The starting design was an antibody Fv modelled against a BolA family transcriptional regulator from Pseudomonadota. Its heavy chain (HC) lay across a helix and a neighbouring strand, while its light chain (LC) met the same helix and the loop leading into it.

The target sequence: MHPDEIKKMIESNIPDSEVVVTGDGRHFEATVISSLFEGMSLLARQRHVYGTLGDNIHNGNIHALSIKAKTPSDRT

The starting design: VH: EVKLVESGGGLVKPGGSLKLSCAASGFTLKRYAMSWIRQTPEKRLEWVATIFALPDFTYYPDSVKGRFTISKDNARNTLYLQMSSLRSGDTALYYCTRLSFTIGAMIVWGQGTTVTVSS VL: DVLMTQTPLSLPVSLGDQASISCRSSQSLLDSNYGNTLEWYLQKPGQSPKLLIYKRSRRVSGVPDRFSGSGSGTDFTLKISRVEAEDLGVYYCFQDNRYYLTFGSGTKLEIK

Predicted structure:
């Protein structure tokens, strides 16, 4: 799976987000910045980002995904 | 069968260090978010640390941040908790747990290992 | 941080009674995607905690239907319609949605 496809899924389901995805086609890193995450635990943020990817985790198109989910105030 | 077994607890002096282990069997540790939860002598449950599926992504409450490090060795299917600068308030029974994002909960718990911090 | 307040701290009952345990959070536990993100755990004597209820009202497989969770936002209740001896122990509410991961102080269910 291409990183741009993952980026598109996240952006489509978390509006007004800034998303960067890198990866080798199976293992990916995503940085997601959104005000949606204000007050959420890191675990809740993980659930929201994983939820944007539908079946791609279960079917193996995404073997591993590292998520850094931040608020705009967490940006550095 | 899915199982978690903690070890490495013991008696330690204030300011000391201890490394706890959690051996996982029946599943691949690499694929799961894992946590350490402790139970104080007063029977309160406290979250201590979480590591997500990739080992460089961790998080902690302020009470242990900078003193405790959660890690995992995927080759040995083992979760660790490195504790340093221990205080009497860290005395507890330490459980490891496996998280499930689909259920949203900690459904697999070990039996715990006891850490006693006493002079 | 989210404070999780459980009442009562101790609940003596007779077998067959209804039991009701309250958990109040200092902030709403409602999630836009996952609903009310409140869980209940039971720790029986000499055992590790076990999940009974997740997403406020969903029973884990194998949990009897005499256990029910209800509530919304900041106020939640666990009910046991007919207490059995196997239900004795300490009940904890838990949230993992706001800021950190937080347990309630516990409610000991015991025979009177």
């Amino acid at each position: 799976m291409h990183p741009d496809e993952i980026k598109k899924m996240i952006e489509s389901n978390i509006p007004d987000s800034e998303v960067v995805v890198t990866g080798d086609g199976r293992h990916f890193e995503a940085t997601v910045i959104s005000s949606l995450f204000e007050g959420m635990s890191l675990l809740a943020r993980q659930r929201h980002v994983y939820g944007t990817l539908g079946d791609n985790i279960h079917n193996g198109n995404i073997h591993a995904l590292s998520i850094k989910a931040k608020t705009p105030s967490d940006r550095t | 069968e899915v199982k978690l077994v903690e070890s490495g607890g013991g008696l330690v002096k204030p300011g000391g260090s201890l490394k706890l282990s959690c051996a996982a069997s029946g599943f691949t540790l690499k694929r799961y978010a894992m946590s350490w939860i402790r139970q104080t002598p007063e029977k309160r449950l406290e979250w201590v640390a979480t590591i997500f599926a990739l080992p460089d992504f961790t998080y902690y409450p302020d009470s242990v941040k900078g003193r405790f490090t959660i890690s995992k060795d995927n080759a040995r299917n083992t979760l660790y908790l490195q504790m340093s600068s221990l205080r009497s308030g860290d005395t507890a029974l330490y459980y490891c747990t496996r998280l499930s994002f689909t259920i949203g909960a900690m459904i697999v718990w070990g039996q715990g290992t006891t850490v006693t911090v006493s002079s | 941080d989210v404070l999780m307040t459980q009442t009562p701290l101790s609940l003596p009952v007779s077998l067959g009674d209804q039991a009701s345990i309250s958990c109040r959070s200092s902030q709403s536990l409602l999630d836009s995607n996952y609903g009310n993100t409140l869980e209940w755990y039971l720790q029986k004597p000499g055992q590790s905690p076990k999940l009974l209820i997740y997403k406020r009202s969903r029973r884990v497989s194998g949990v009897p239907d005499r256990f029910s969770g209800s509530g919304s936002g900041t106020d939640f209740t666990l009910k046991i319609s007919r207490v059995e001896a196997e239900d004795l122990g300490v009940y904890y509410c838990f949230q993992d949605n706001r800021y950190y991961l937080t347990f309630g102080s516990g409610t000991k269910l015991e025979i009177k």

Numbering runs sequentially along each chain, and residues without an HC or LC label are the target's. Every structure and effect here came from computation, with nothing measured at the bench. Each mutant was built on the working design, the best one so far, and compared with it.

We begin in CDR-H3, with HC Phe101 to Gln. Judged against the working design, this mutant's predicted hold on the target was looser. The ring had rested against Leu43, Gln46, Arg47 and Tyr50, and the mutant could not be placed reliably. A polar amide was probably a poor cover for that broad helical surface.

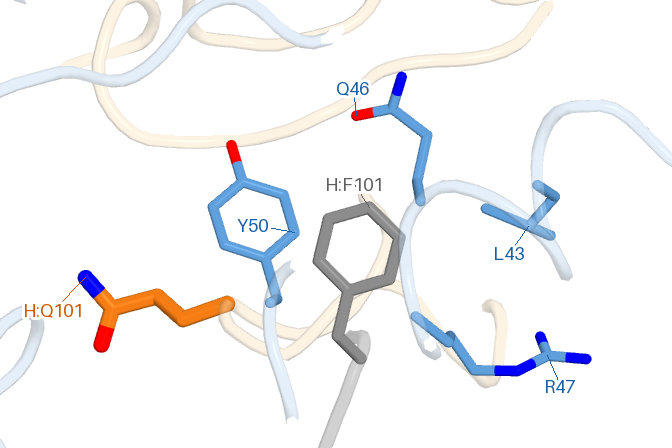
HC Phe101 to Gln is overlaid on the earlier pose beside Leu43, Gln46, Arg47 and Tyr50, with the old side chain gray, the new one orange and target residues blue. These views use one predicted model apiece and draw its polar contacts as dashes; a bond that most other predictions lack is treated as absent in the text.

LC Tyr99 to Glu, in CDR-L3, was worth a look, because it hardly moved predicted binding. Packing against Gly39 disappeared, as did a hydrogen bond from LC Arg98, but the backbone-to-backbone bond with Gly39 survived. That suggested the main chain mattered more here than the ring. Tyrosine stayed.

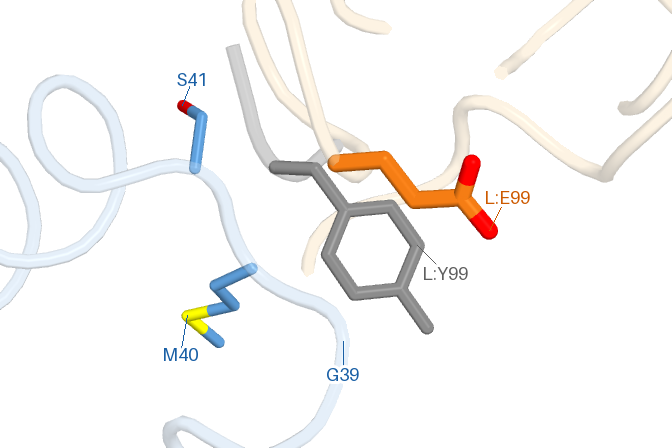
LC Tyr99 to Glu is shown with Gly39, Met40 and Ser41.

With LC Thr37 to Asp, in CDR-L1, the modelled complex weakened greatly. The threonine had made no lasting contact, and the mutant had no dependable pose. An acid near Arg47 might sound attractive, and the contacts did not explain the loss.

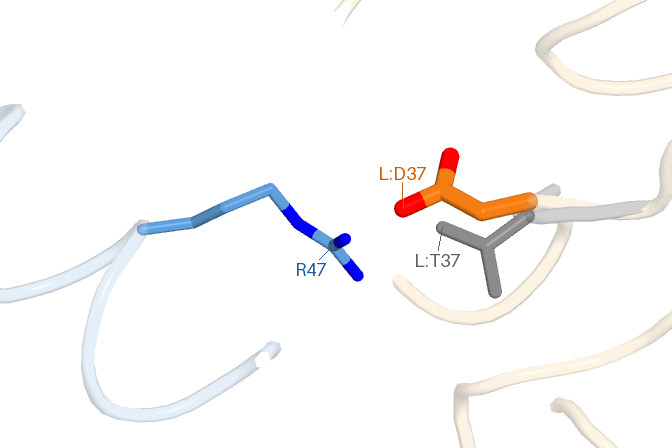
LC Thr37 to Asp is overlaid on the earlier pose near Arg47.

Next came HC Phe52 to Trp in CDR-H2, with LC Asp31 to Pro, LC Ser32 to Asn and LC Tyr34 to Val in CDR-L1. The predicted grip was far looser, and the pose uncertain. HC Phe52 had touched Leu42, Leu43 and Gln46, while LC Asp31 had hydrogen-bonded to His48 and LC Tyr34 to the Arg47 backbone. Crowding or lost bonds could have been responsible.

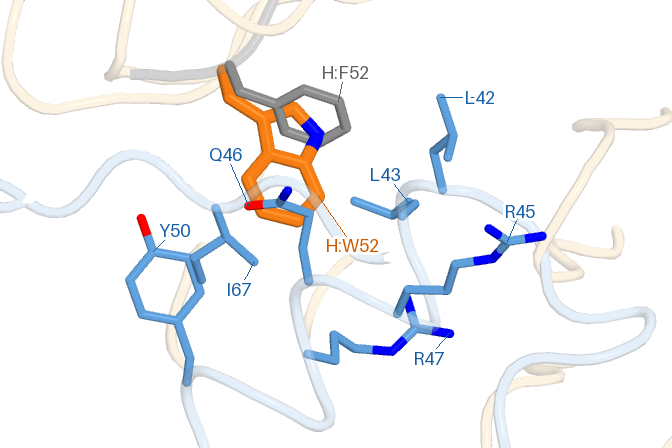
HC Phe52 to Trp is overlaid on the earlier pose near Leu42, Leu43 and Gln46.

The combination of HC Phe57 to Lys, HC Tyr59 to Asn, LC Tyr34 to Trp and LC Arg98 to Leu deserved a look, because it badly impaired predicted binding. No convincing pose emerged. In CDR-H2, it removed the rings that had covered Ile67, Lys68 and Leu42, and on the light chain it replaced hydrogen-bond partners of the Arg47 and Gly39 backbones. The blame could not be divided.

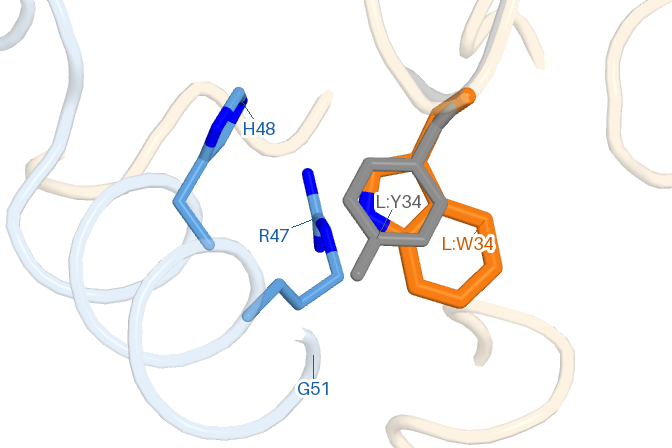
LC Tyr34 to Trp is overlaid on the earlier pose near Arg47, His48 and Gly51.

Owing to HC Phe101 to Gln, HC Gly104 to Phe, LC Tyr34 to Lys and LC Thr37 to Asp together, the modelled complex strengthened. HC Phe104 took over the very patch that HC Phe101 had covered: Leu43, Gln46, Arg47 and Tyr50. LC Asp37 formed a salt bridge with Arg47. Neither HC Gln101 nor LC Lys34 kept a steady contact, and LC Asp31 let go of His48.

Notice that two of these mutations had each hurt alone. Plausibly, the new ring made the old one dispensable, and removing LC Tyr34 changed the acid's access to Arg47, but neither idea was tested separately. All four entered the working design.

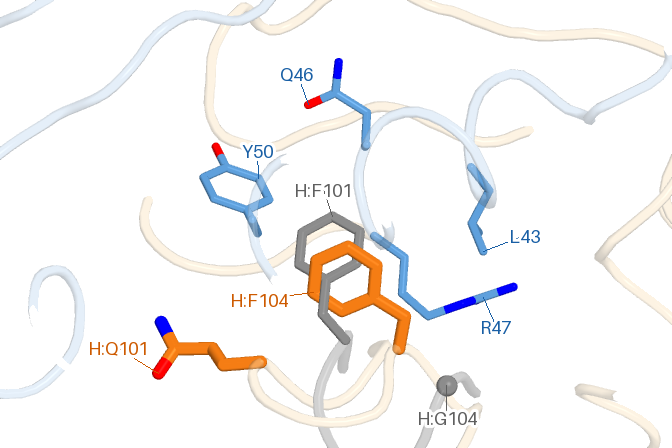
HC Gly104 to Phe and HC Phe101 to Gln are shown with Leu43, Gln46, Arg47 and Tyr50.

Against that new reference, the mutant carrying HC Leu54 to Met, HC Phe57 to Arg, HC Phe104 to Tyr and LC Leu101 to Thr had a much looser predicted hold. It found no trustworthy pose. Only HC Phe104 had been firmly engaged, with the other three skimming the target, so an added hydroxyl against the helix was one suspect, though an unproven one.

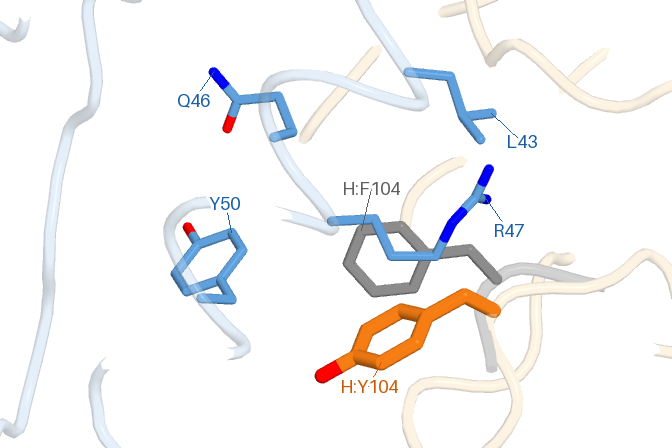
HC Phe104 to Tyr is overlaid on the earlier pose beside Leu43, Gln46, Arg47 and Tyr50.

HC Phe57 to Thr with LC Asp96 to Val was instructive, because it impaired predicted binding. In CDR-L3, valine kept the backbone bond to Ser41 and the contact with Leu43, but could only lean on Arg47 where aspartate had paired with its charge. HC Thr57 grazed Leu42, whereas the ring had grazed Ile67, and HC Pro55 left Ser66. A new salt bridge from LC Glu39 to Arg47 apparently did not compensate.

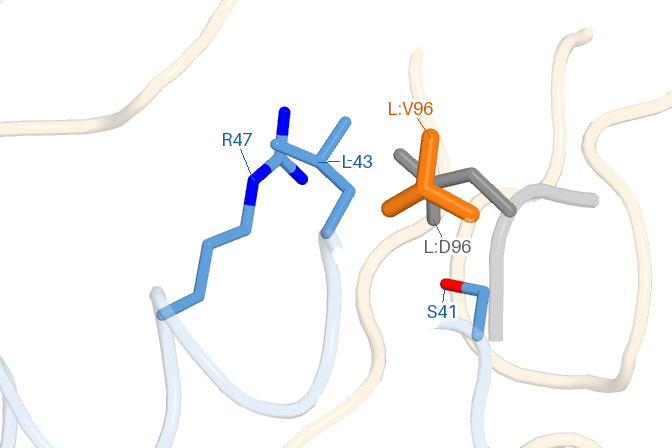
LC Asp96 to Val is shown with Ser41, Leu43 and Arg47.

Through HC Ala53 to Pro, the modelled complex weakened sharply. The alanine had no steady partner, and the mutant's placement was unreliable. Proline restricts the backbone and may have distorted CDR-H2, whose neighbouring residues did touch the target.

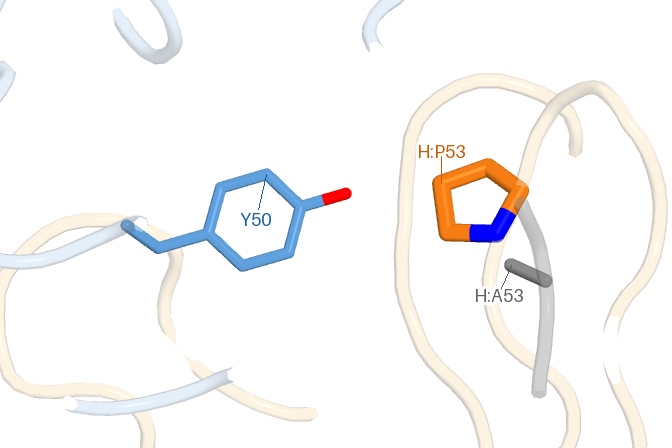
HC Ala53 to Pro is shown near Tyr50.

With HC Phe104 to Trp, LC Asp31 to Tyr, LC Arg98 to His and LC Leu101 to Thr, the expected hold was far looser than the working design's. No credible pose resulted. The light-chain residues had touched Gly39 and brushed Met40, Ser41 and Leu43. Tryptophan may have been too bulky for the helical patch, but both mutants that replaced HC Phe104 also carried LC Thr101, so the ring was not necessarily at fault.

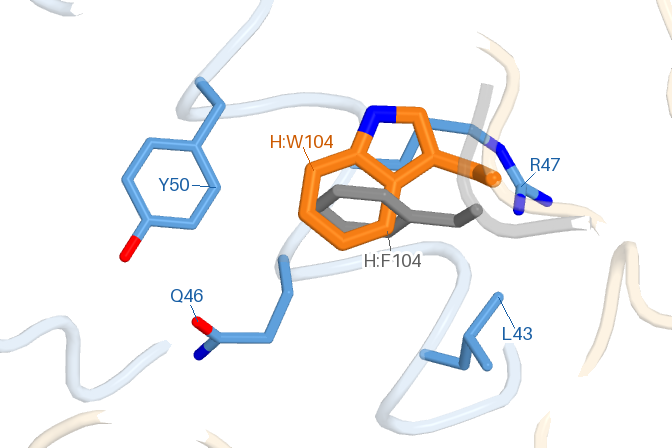
HC Phe104 to Trp is overlaid on the earlier pose beside Leu43, Gln46, Arg47 and Tyr50.

HC Ile103 to Gln with LC Asp96 to Gly merited attention, because it left predicted binding about the same. Glycine gave up the salt bridge and the Leu43 contact, yet kept the bond to Ser41. Both new residues made backbone hydrogen bonds to Arg47, which the CDR-H3 isoleucine had only brushed. These perhaps offset the losses, so that salt bridge did not look indispensable. Neither mutation was retained.

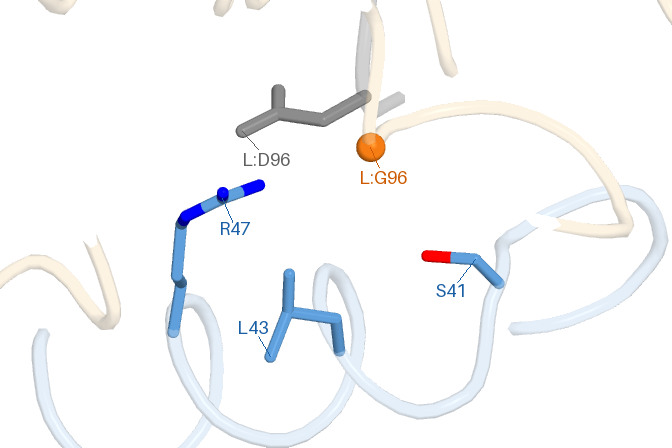
LC Asp96 to Gly is shown with Ser41, Leu43 and Arg47.

Thanks to HC Phe52 to Leu and LC Asp31 to Val, the modelled complex strengthened. Leucine stayed against Leu42 and Gln46 while releasing Leu43. Valine settled onto Met40, which aspartate had scarcely reached, and a nonpolar side chain is a natural partner for methionine. LC Asn97 also regained a hydrogen bond to Arg47, while LC Asn33 left His48. The pair shared the credit and joined the working design.

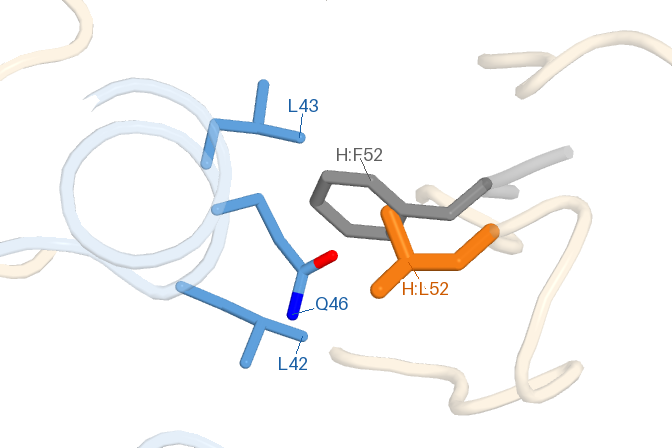
HC Phe52 to Leu is shown with Leu42, Leu43 and Gln46.

Measured against that design, LC Asp96 to Glu was predicted to hold far more loosely. Aspartate had bridged to Arg47 and bonded to Ser41 through its backbone, whereas the mutant had no well-defined pose. The charge was unchanged, so the extra length was the likely problem. A tight space would also fit the earlier tolerance of glycine.

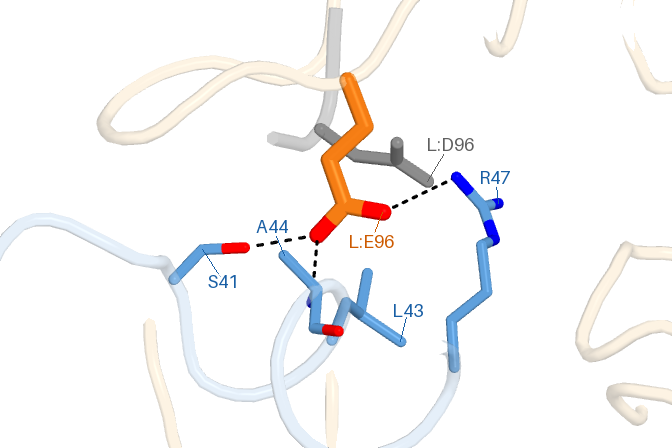
LC Asp96 to Glu is shown with Ser41, Leu43, Ala44 and Arg47.

HC Phe57 to Gln with HC Leu99 to Ile was worth examining, because it impaired predicted binding. Glutamine stayed on Lys68 and added a hydrogen bond to the Ile67 backbone, and the CDR-H3 isoleucine still touched Leu43. Other contacts appeared too, but HC Pro55 lost Ser66 and Ile67, and LC Asn97 lost Arg47. The gains seemingly did not cover those losses.

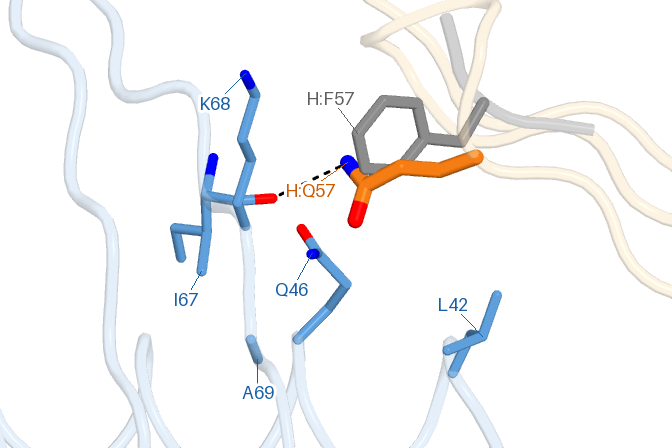
HC Phe57 to Gln is shown with Leu42, Gln46, Ile67 and Lys68.

Under HC Tyr59 to Trp, LC Arg98 to Tyr, LC Tyr99 to Leu and LC Leu101 to Met, the modelled complex weakened severely. Tryptophan reached Leu43 as well as Leu42, methionine stayed on Leu43, and LC position 98 remained peripheral. But LC Leu99 merely grazed Ser41, without the backbone bond to Gly39 that even glutamate had preserved. That loss may have mattered, though CDR-H2 also shed contacts with Leu42 and Ile67.

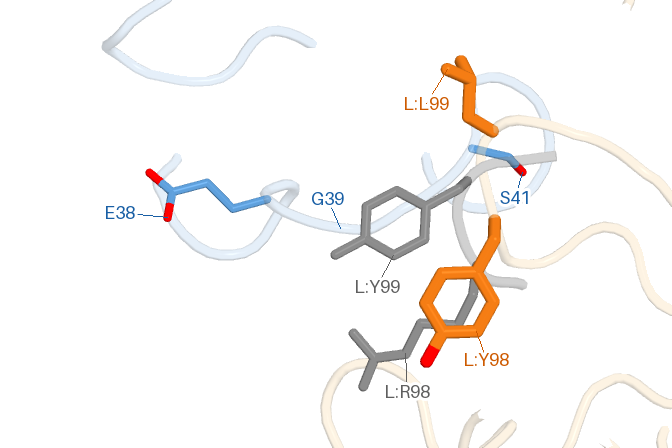
LC Tyr99 to Leu and LC Arg98 to Tyr are shown with Glu38, Gly39 and Ser41.

LC Asn97 to Leu, in CDR-L3, gave a firmer predicted hold than the working design. It surrendered the hydrogen bond to Arg47, kept the backbone pairing with Ser41, and packed against Met40. HC Thr50 and HC Leu52 also closed onto Leu43, the latter leaving Leu42. Nonpolar contact was apparently worth more here than another bond to an arginine that already had partners. This mutation was carried forward.

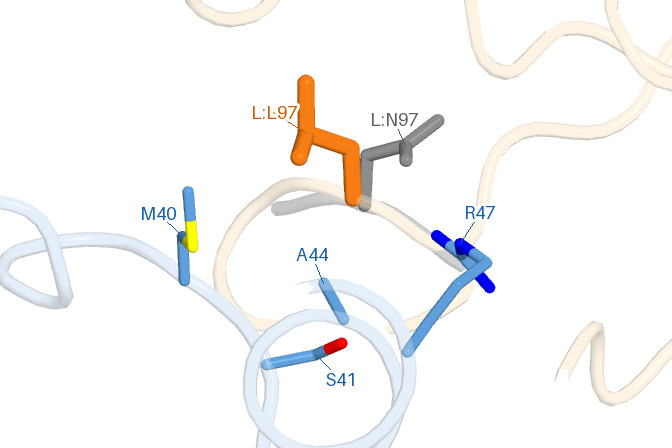
LC Asn97 to Leu is shown with Met40, Ser41, Ala44 and Arg47.

HC Pro55 to Asn, in CDR-H2, repaid a look, because it greatly impaired predicted binding. Proline had nestled against Ser66 and Ile67. Asparagine traded that for a hydrogen bond to the Ile67 backbone, and HC Tyr59 gained one to the Leu43 backbone. The ring's close fit, and perhaps its stiffening of the loop, seemed to outweigh both.

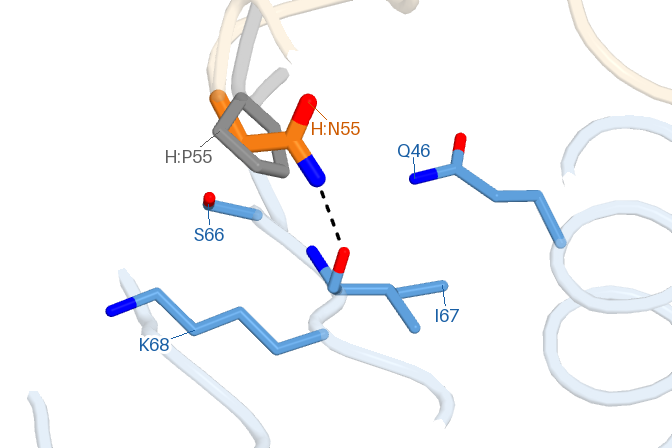
HC Pro55 to Asn is shown with Gln46, Ser66, Ile67 and Lys68.

The best design overall was therefore the one that introduced LC Leu97. It also carried HC Leu52, HC Gln101, HC Phe104, LC Val31, LC Lys34 and LC Asp37. Its interface was modelled with confidence, and its predicted binding was far better than at the start.

Its sequence: VH: EVKLVESGGGLVKPGGSLKLSCAASGFTLKRYAMSWIRQTPEKRLEWVATILALPDFTYYPDSVKGRFTISKDNARNTLYLQMSSLRSGDTALYYCTRLSQTIFAMIVWGQGTTVTVSS VL: DVLMTQTPLSLPVSLGDQASISCRSSQSLLVSNKGNDLEWYLQKPGQSPKLLIYKRSRRVSGVPDRFSGSGSGTDFTLKISRVEAEDLGVYYCFQDLRYYLTFGSGTKLEIK

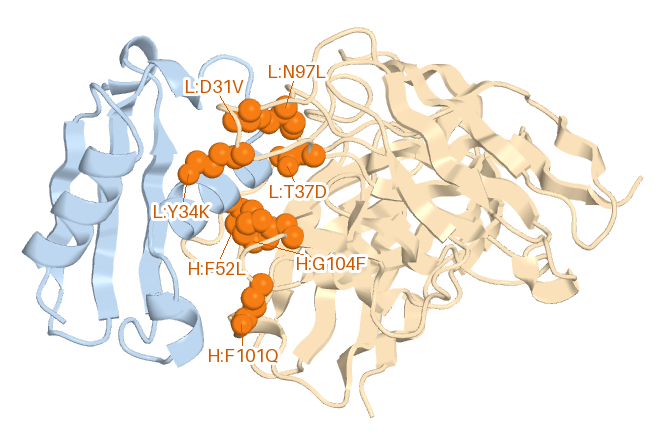
The whole final complex is shown with the target pale blue, the binder pale orange and the side chains that differ from the start as orange spheres.

So what did this target want? On the helix, the predictions favored a phenylalanine over Leu43, Gln46, Arg47 and Tyr50, supplied by HC Phe104, with HC Leu52 and HC Leu99 helping to cover Leu43. Arg47 was met by short acids, LC Asp96 and, in the right surroundings, LC Asp37. The loop favored backbone bonds from CDR-L3 to Gly39 and Ser41, and a nonpolar LC Leu97 against Met40. Along the strand, HC Leu54 paired its backbone with Ile67, HC Pro55 fitted against Ser66 and Ile67, and HC Phe57 covered Lys68.

The predictions argued against removing the helix-covering ring without a replacement, lengthening LC Asp96, putting proline at HC position 53, and trading the packing of HC Pro55 for a hydrogen bond. Less certainly, since those mutations came in groups, they also favored leaving HC Phe104 unenlarged and keeping polar side chains out of HC position 57.